# Side-chain swaps in a minibinder against an RNase H domain protein

Our target was an RNase H type-1 domain-containing protein from Sphingomonadales.

The target sequence: MKLWFDGGARPNPGPIETAVVLRGVADIRRGPGDGTNEQAEWLALLHALEIATAQGLSDIILIGDSLSVIRQAGGRQPSDSRYIDRFRALAGGFDRVRLRHVGRSHNLAGGALERARWGR

The starting minibinder: MRLSSRERRERRSEERYAVIEAFNAAVKALVRRLRRLAEDSSGSEADREMIRLLRRHRREAVAVLLRGDDEARVQSAVAAVLRFIIRVLLALR

Folding the sequences together gives this model.
């Protein structure tokens, strides 16, 4: 099951927003508080794992456009992020977790986040 | 030791993630054992149902832990998962 995630802070640093898309349905969160774009990307990844857990999914593909976060979460790059332990704790509840990088224009969660910013 | 409000929130978060990690490890080990038993026995449907129940209980407890409910609800959710894990262990004897 595919979940797309994207996070950002506008301005950077600034208020954090995150988006997850599952089965074409977007879930948007604001907060917690302020941070950087990288912090927001990590929080979006955790947001996706929370949704997947609540939905009872066991084999997932997490799709995002932050190569740094994806490499760190996947273990291909060392991480000093305070979020890596949280990622591992949540990911450990799945039979399989795969991470996939896509370009920003191909990330469904990026489109959903932009639409949420323009919509009222 | 006195902690700031920020430090208290972070400590609670760390504790809840540690509990989630422990639950995930325990449930994964039990599911692995139950899958082996299901492959080798005529009681395989009972074992598959137990796997579904373990995953449901873990999912429910993780939701309570992440929601940030008060400590009484968190403690109750943790106790419920532990009791169910113990029941499964006793059934496997």
């Amino acid at each position: 099951m595919k979940l797309w995630f994207d996070g950002g802070a506008r301005p950077n640093p600034g208020p954090i927003e995150t988006a997850v898309v599952l089965r074409g349905v977007a879930d948007i969160r604001r907060g917690p508080g302020d941070g950087t774009n990288e912090q927001a990307e990590w929080l979006a990844l955790l947001h996706a794992l929370e949704i997947a857990t609540a939905q009872g999914l066991s084999d997932i593909i997490l799709i995002g456009d932050s190569l740094s976060v994806i490499r760190q979460a996947g273990g291909r790059q060392p991480s000093d992020s305070r979020y890596i332990d949280r990622f591992r704790a949540l990911a450990g509840g799945f039979d399989r977790v795969r991470l996939r990088h896509v370009g920003r224009s191909h990330n469904l969660a990026g489109g959903a986040l932009e639409r949420a910013r323009w919509g009222r | 030791m006195r902690l700031s409000s920020r430090e208290r929130r972070e400590r609670r978060s760390e504790e809840r993630y540690a509990v989630i990690e422990a639950f995930n490890a325990a449930v994964k080990a039990l599911v692995r054992r139950l899958r082996r038993l299901a492959e080798d026995s005529s009681g395989s449907e009972a074992d598959r149902e137990m796997i579904r129940l373990l995953r449901r209980h873990r999912r429910e407890a993780v939701a309570v832990l992440l929601r940030g409910d008060d400590e009484a609800r968190v403690q109750s959710a943790v106790a419920a998962v532990l009791r169910f894990i113990i029941r499964v262990l006793l059934a496997l004897r």

Every structure and outcome here was computed, with no measured affinity behind it.

## Candidate 1: position 13

We begin in the binder's first helix, with S to I at position 13. The serine only grazed target R86.

The prediction was that this swap may render the binder far more potent than its parent, meaning the best design so far. Yet isoleucine also just grazed R86, so the contacts did not explain the gain. This candidate became the parent.

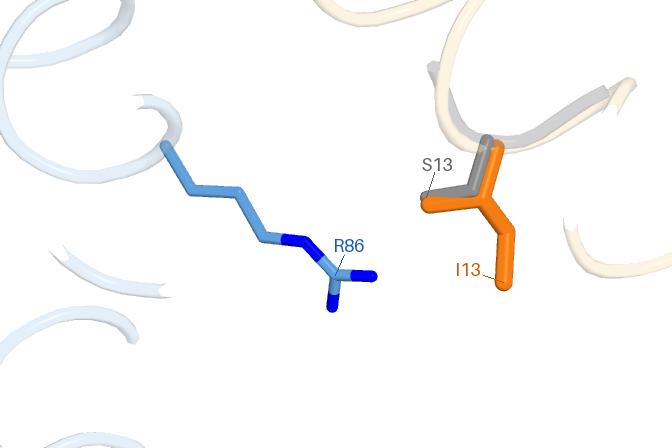
S to I at position 13 beside target R86, with the old side chain gray, the new one orange and target residues blue. Throughout, dashed lines are the polar contacts of just the one model drawn; the text follows the consensus of the predictions, so the two can differ.

## Candidate 2: positions 20 and 59

Next came I to V at position 20 and R to Q at position 59. I20 had rested on target L90, while R59, in the second helix, lay against target T53 and A54.

This form was predicted to grip the target far less tightly. Valine merely brushed A89 and L90, glutamine traded A54 for G56, and binder R58 lost its hydrogen bond to the target's G93 backbone. Both side chains had shrunk, perhaps loosening the fit, though their effects could not be separated.

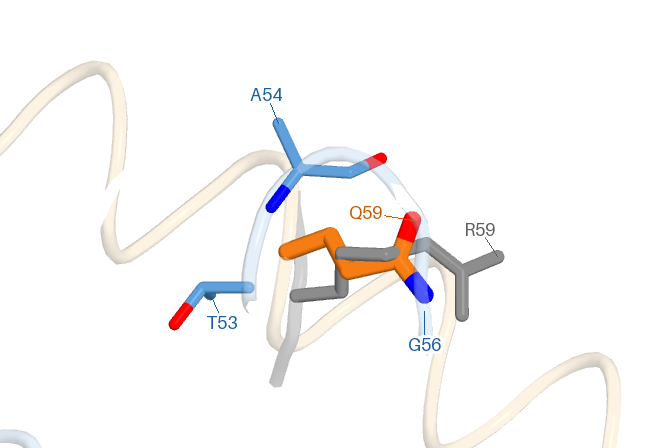
R to Q at position 59, with target T53, A54 and G56.

## Candidate 3: positions 24 and 55

Here we had N to R at position 24 and R to E at position 55. N24 had hydrogen-bonded to the target's A89 backbone and nestled against G92 and G93. R55 had formed a salt bridge with target D95.

The variant was expected to be much less able to bind, and it could not be placed reliably on the target. Arginine may have been too bulky so near the backbone, or glutamate may have repelled D95, or both.

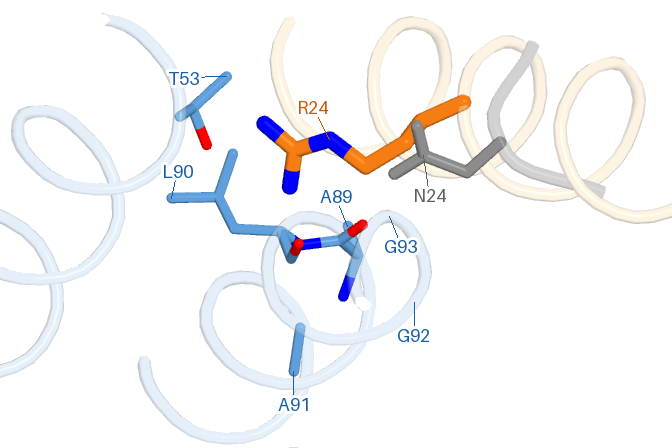
N to R at position 24, laid onto the parent's pose, with target T53, A89, L90, A91, G92 and G93.

## Candidate 4: positions 35 and 59

This candidate paired R to F at position 35 with R to Y at position 59. In the parent, R35 reached from the first helix to a salt bridge with target D95, and R59 covered target T53 and A54.

The computed effect on binding was strongly detrimental. Phenylalanine found no lasting partner, whereas tyrosine kept both contacts and added a hydrogen bond to the A54 backbone. Removing two positive charges may have outweighed that bond.

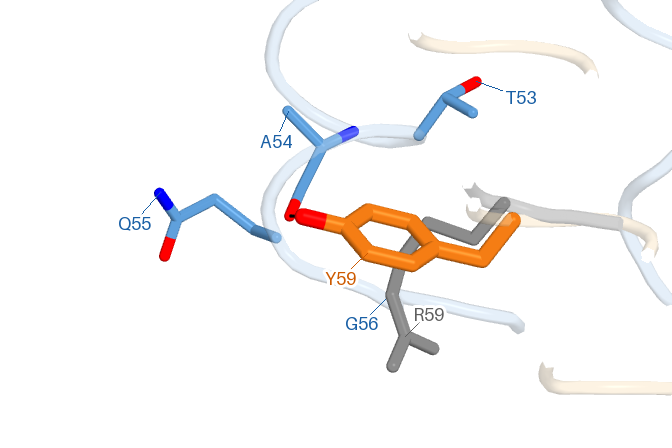
R to Y at position 59, with target T53, A54, Q55 and G56.

## Candidate 5: position 17

Now consider a single swap, Y to N at position 17. This first-helix tyrosine had leaned on target R86 and L90.

With asparagine in place, the target was predicted to be engaged far worse than by the parent. No dependable binding arrangement emerged. An aromatic ring can cover both a leucine and the long stem of an arginine, and asparagine was probably too small and polar to do so.

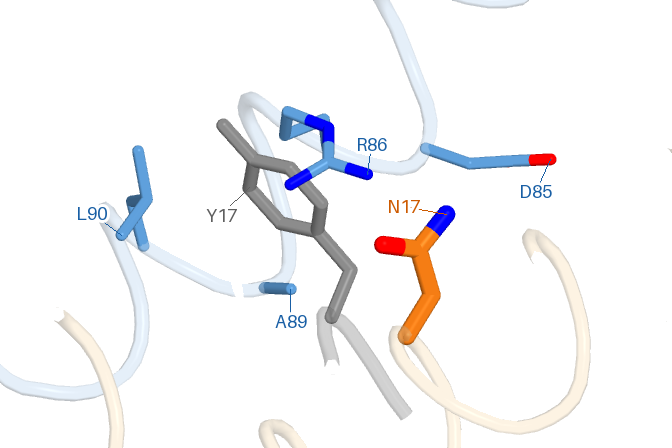
Y to N at position 17, with target D85, R86, A89 and L90.

## Candidate 6: position 17

The same site then took Y to E at position 17, again replacing the ring that lay across target R86 and L90.

The binder bearing glutamate was modelled as engaging the target much less tightly than the parent. Its placement was also uncertain. Glutamate could in principle have paired with R86, but opposite charge was apparently no substitute for a broad, largely nonpolar surface.

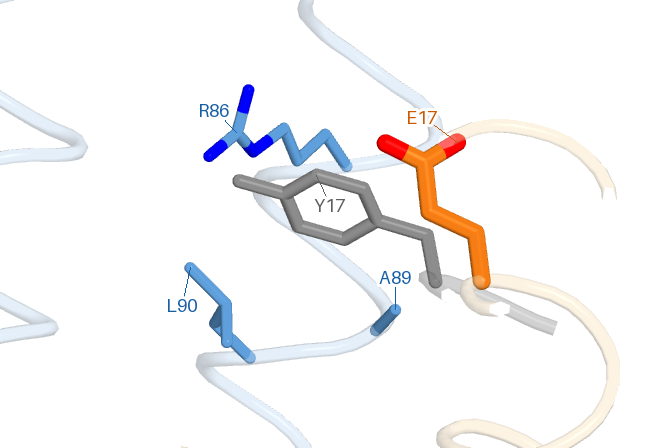
Y to E at position 17, with target R86, A89 and L90.

## Candidate 7: positions 20 and 35

We turn to I to E at position 20, together with R to F at position 35. I20 had touched target L90, and R35 had paired with target D95.

These swaps, by prediction, may render the binder far less potent. The model settled on no trustworthy complex. Burying a carboxylate against leucine would be costly, and phenylalanine cannot form a salt bridge, so either swap could have contributed.

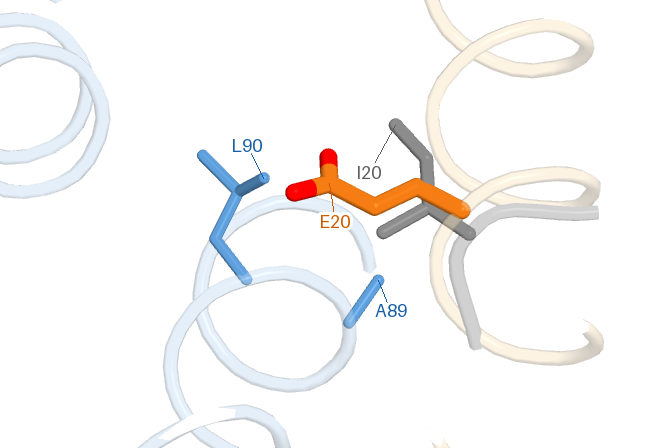
I to E at position 20, laid onto the parent's pose, with target A89 and L90.

## Candidate 8: positions 17 and 91

Here Y to N at position 17 came with A to R at position 91. Y17 had covered target R86 and L90, while the binder's A91, in its third helix, had no regular contact with the target.

This form was computed to grip far less tightly, and its position on the target was unresolved. Losing the tyrosine had done as much alone, so we learned little about the arginine.

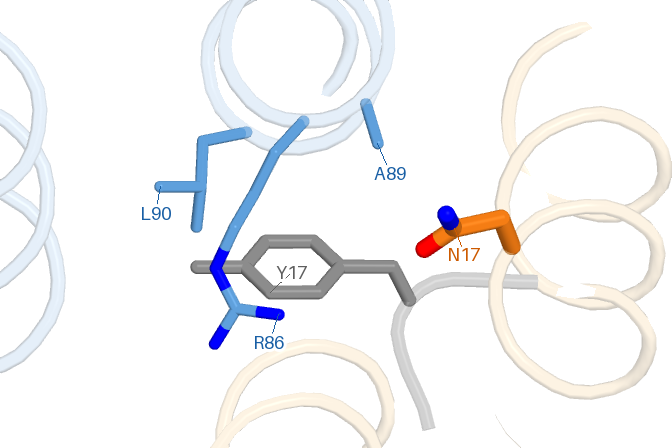
Y to N at position 17, with target R86, A89 and L90.

## Candidate 9: positions 21 and 35

The swaps this time were E to Q at position 21 and R to N at position 35. E21 had sat against target A89, and R35 had bridged to target D95.

The variant was predicted to be less able to bind, a clear but more moderate drop. Glutamine stayed on A89, while asparagine held nothing steadily. Binder I20 picked up A89, but binder N24 lost G93 and binder R59 lost A54. The missing bridge and this reshuffling were plausible causes, with neither swap tested alone.

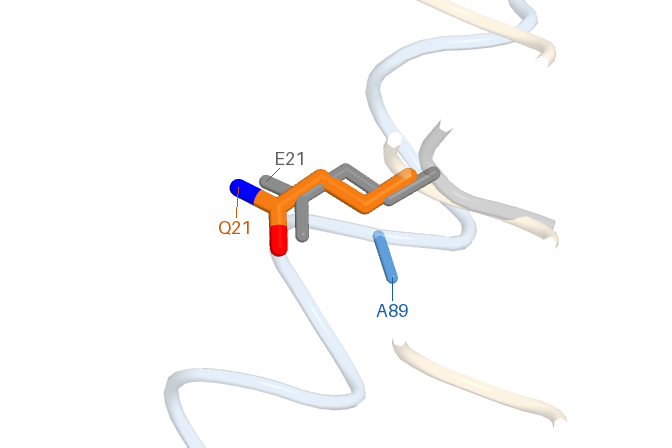
E to Q at position 21, with target A89.

## Candidate 10: positions 17 and 49

This candidate combined Y to N at position 17 with E to R at position 49. The tyrosine had rested on target R86 and L90, and E49, in the second helix, had no consistent target partner.

The predicted effect on binding was severely detrimental. No credible docked structure resulted, suggesting that reversing a charge outside the interface could not compensate for the missing ring.

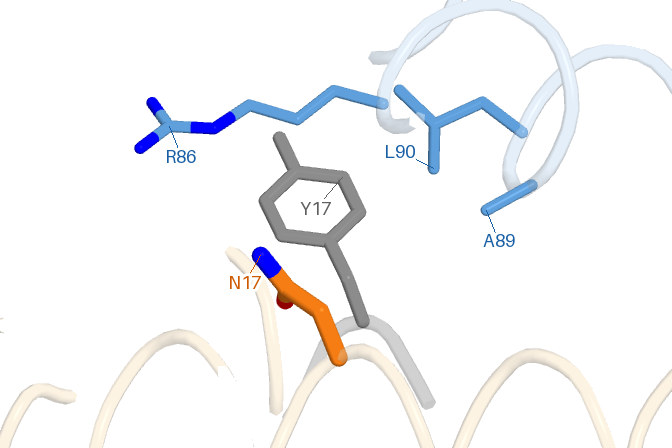
Y to N at position 17, laid onto the parent's pose, with target R86, A89 and L90.

## Candidate 11: position 59

Next was R to L at position 59 on its own. The arginine had stretched along target T53 and A54.

With leucine there, the modelled engagement was far worse than the parent's. Leucine kept T53 but exchanged A54 for G56. In the binder's first helix, I20 lost target L90, K28 lost its hydrogen bond to the G92 backbone, and R35 lost D95. Arginine's combination of reach and charge, which glutamine and tyrosine also lacked, may have helped seat the whole binder.

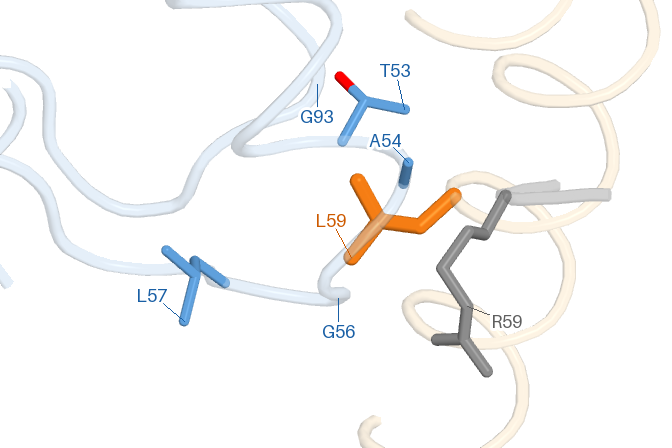
R to L at position 59, with target T53, A54, G56, L57 and G93.

## Candidate 12: positions 58 and 76

Then came R to K at position 58 and S to R at position 76. R58, in the second helix, had touched target G93 and hydrogen-bonded to its backbone. S76, in the third, had no stable hold on the target.

The binder bearing both swaps was predicted to engage the target more tightly, and it became the parent. Yet lysine only skimmed G93, R76 found no steady partner, and binder R35 lost its bridge to D95. The contacts left this gain unexplained, and neither swap could claim it alone.

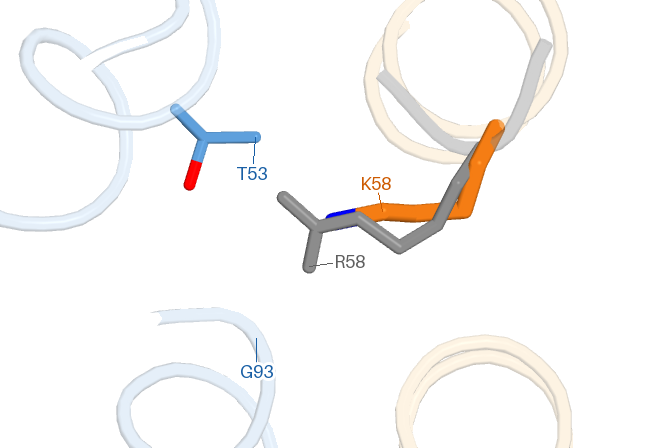
R to K at position 58, with target T53 and G93.

## Candidate 13: positions 15 and 17

On the new parent we had E to A at position 15 and Y to N at position 17. E15 had made no persistent target contact, whereas Y17 still lay over target R86 and L90.

The calculations suggested this pair may render the binder much less potent. It could not be positioned with confidence. Alanine generally favors helices, but any such benefit seemingly did not offset losing the tyrosine.

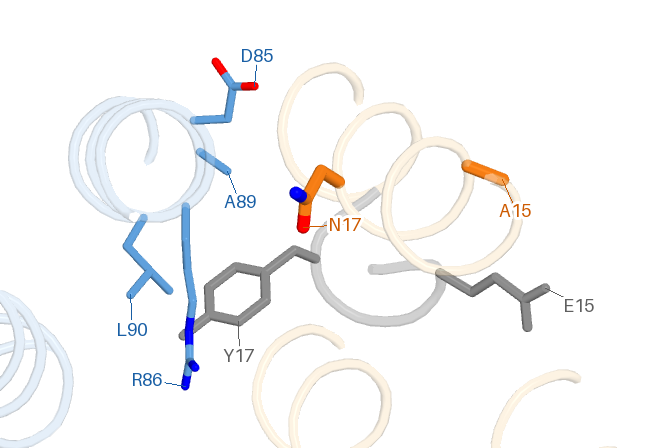
Y to N at position 17 and E to A at position 15, with target D85, R86, A89 and L90.

## Candidate 14: positions 6 and 63

This candidate carried R to A at position 6, in the first helix, and A to L at position 63, in the second. Neither original residue had touched the target consistently.

This form was predicted to grip more tightly, and it took over as parent. A6 remained out of contact, but L63 now pressed against target T53 and A54. Leucine plausibly filled space over their methyl groups that alanine could not reach, although the swap at position 6 may also have helped.

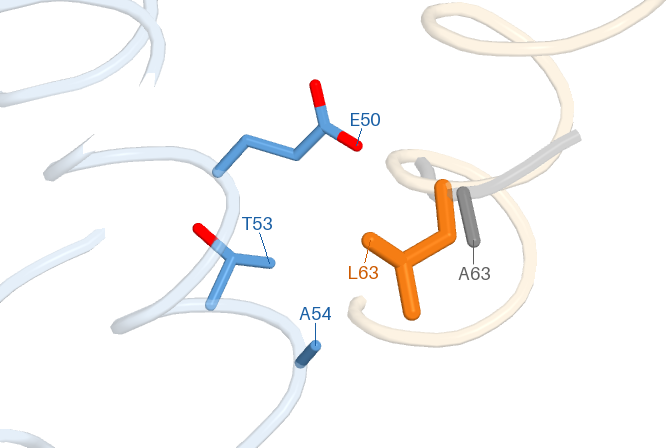
A to L at position 63, with target E50, T53 and A54.

## Candidate 15: positions 17 and 41

Here Y to N at position 17 accompanied S to G at position 41. Y17 had spanned target R86 and L90, while S41 sat in a binder loop without a regular target partner.

The variant was expected to be far less able to bind. This time we could read its contacts: asparagine kept R86 but missed L90, and glycine engaged nothing steadily. Binder I20 gained A89, but binder E10 lost a salt bridge with R86 and binder V62 lost T53. This supported the idea that tyrosine mattered by covering both residues.

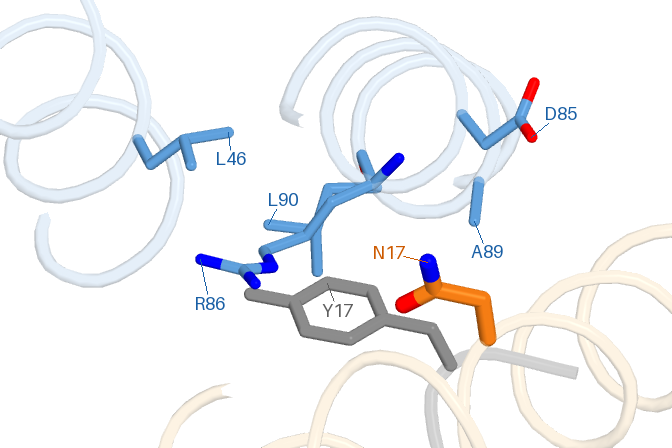
Y to N at position 17, with target L46, D85, R86, A89 and L90.

## Candidate 16: position 90

Now take L to R at position 90. This was the binder's own L90, in its third helix, and it had no sustained contact with the target.

The computed effect on binding was about neutral. Arginine stayed clear of the target too, which probably explained the tolerance. The parent was kept.

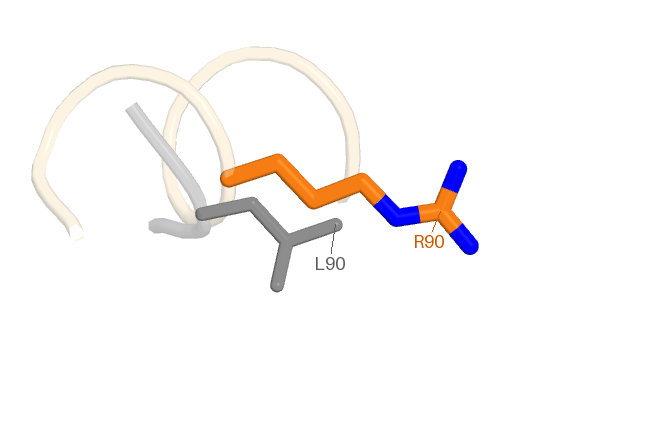
L to R at position 90 of the binder, with no target residue near enough to draw.

## What the target wanted

Candidate 14 was the best overall, with a confidently modelled interface and much better predicted binding than the start. It carried S to I at position 13, R to K at position 58, S to R at position 76, R to A at position 6 and A to L at position 63.

Its sequence: MRLSSAERRERRIEERYAVIEAFNAAVKALVRRLRRLAEDSSGSEADREMIRLLRRHKREAVLVLLRGDDEARVQRAVAAVLRFIIRVLLALR

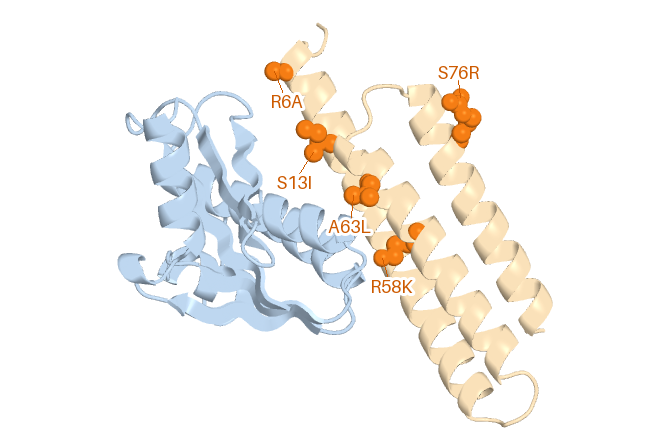
The whole final complex, with the target pale blue, the binder pale orange and side chains differing from the start as orange spheres.

The predictions favored largely nonpolar cover over the target's helices. Binder Y17 supplied a ring across R86 and L90, with binder I20 and L66 also on L90. Binder R59, V62 and L63 covered T53, with R59 and L63 extending to A54. Isoleucine was preferred to serine at position 13, for unclear reasons.

Polar partners completed the favored design. The binder's compact N24 hydrogen-bonded to the target's A89 backbone, and its K28 to the backbone of G92 and F94. Binder E10 paired with target R86, binder R67 with target E50 despite nearby target R29, and binder R55 and R35 with target D95. The R35 bridge came and went among the parents, so it appeared dispensable.

The predictions argued most directly against asparagine or glutamate at binder position 17 and leucine at 59. More tentatively, since these swaps came only in pairs, they discouraged shrinking or charging I20, enlarging N24, neutralizing E21, reversing the charge of R55, or otherwise replacing R35 or R59.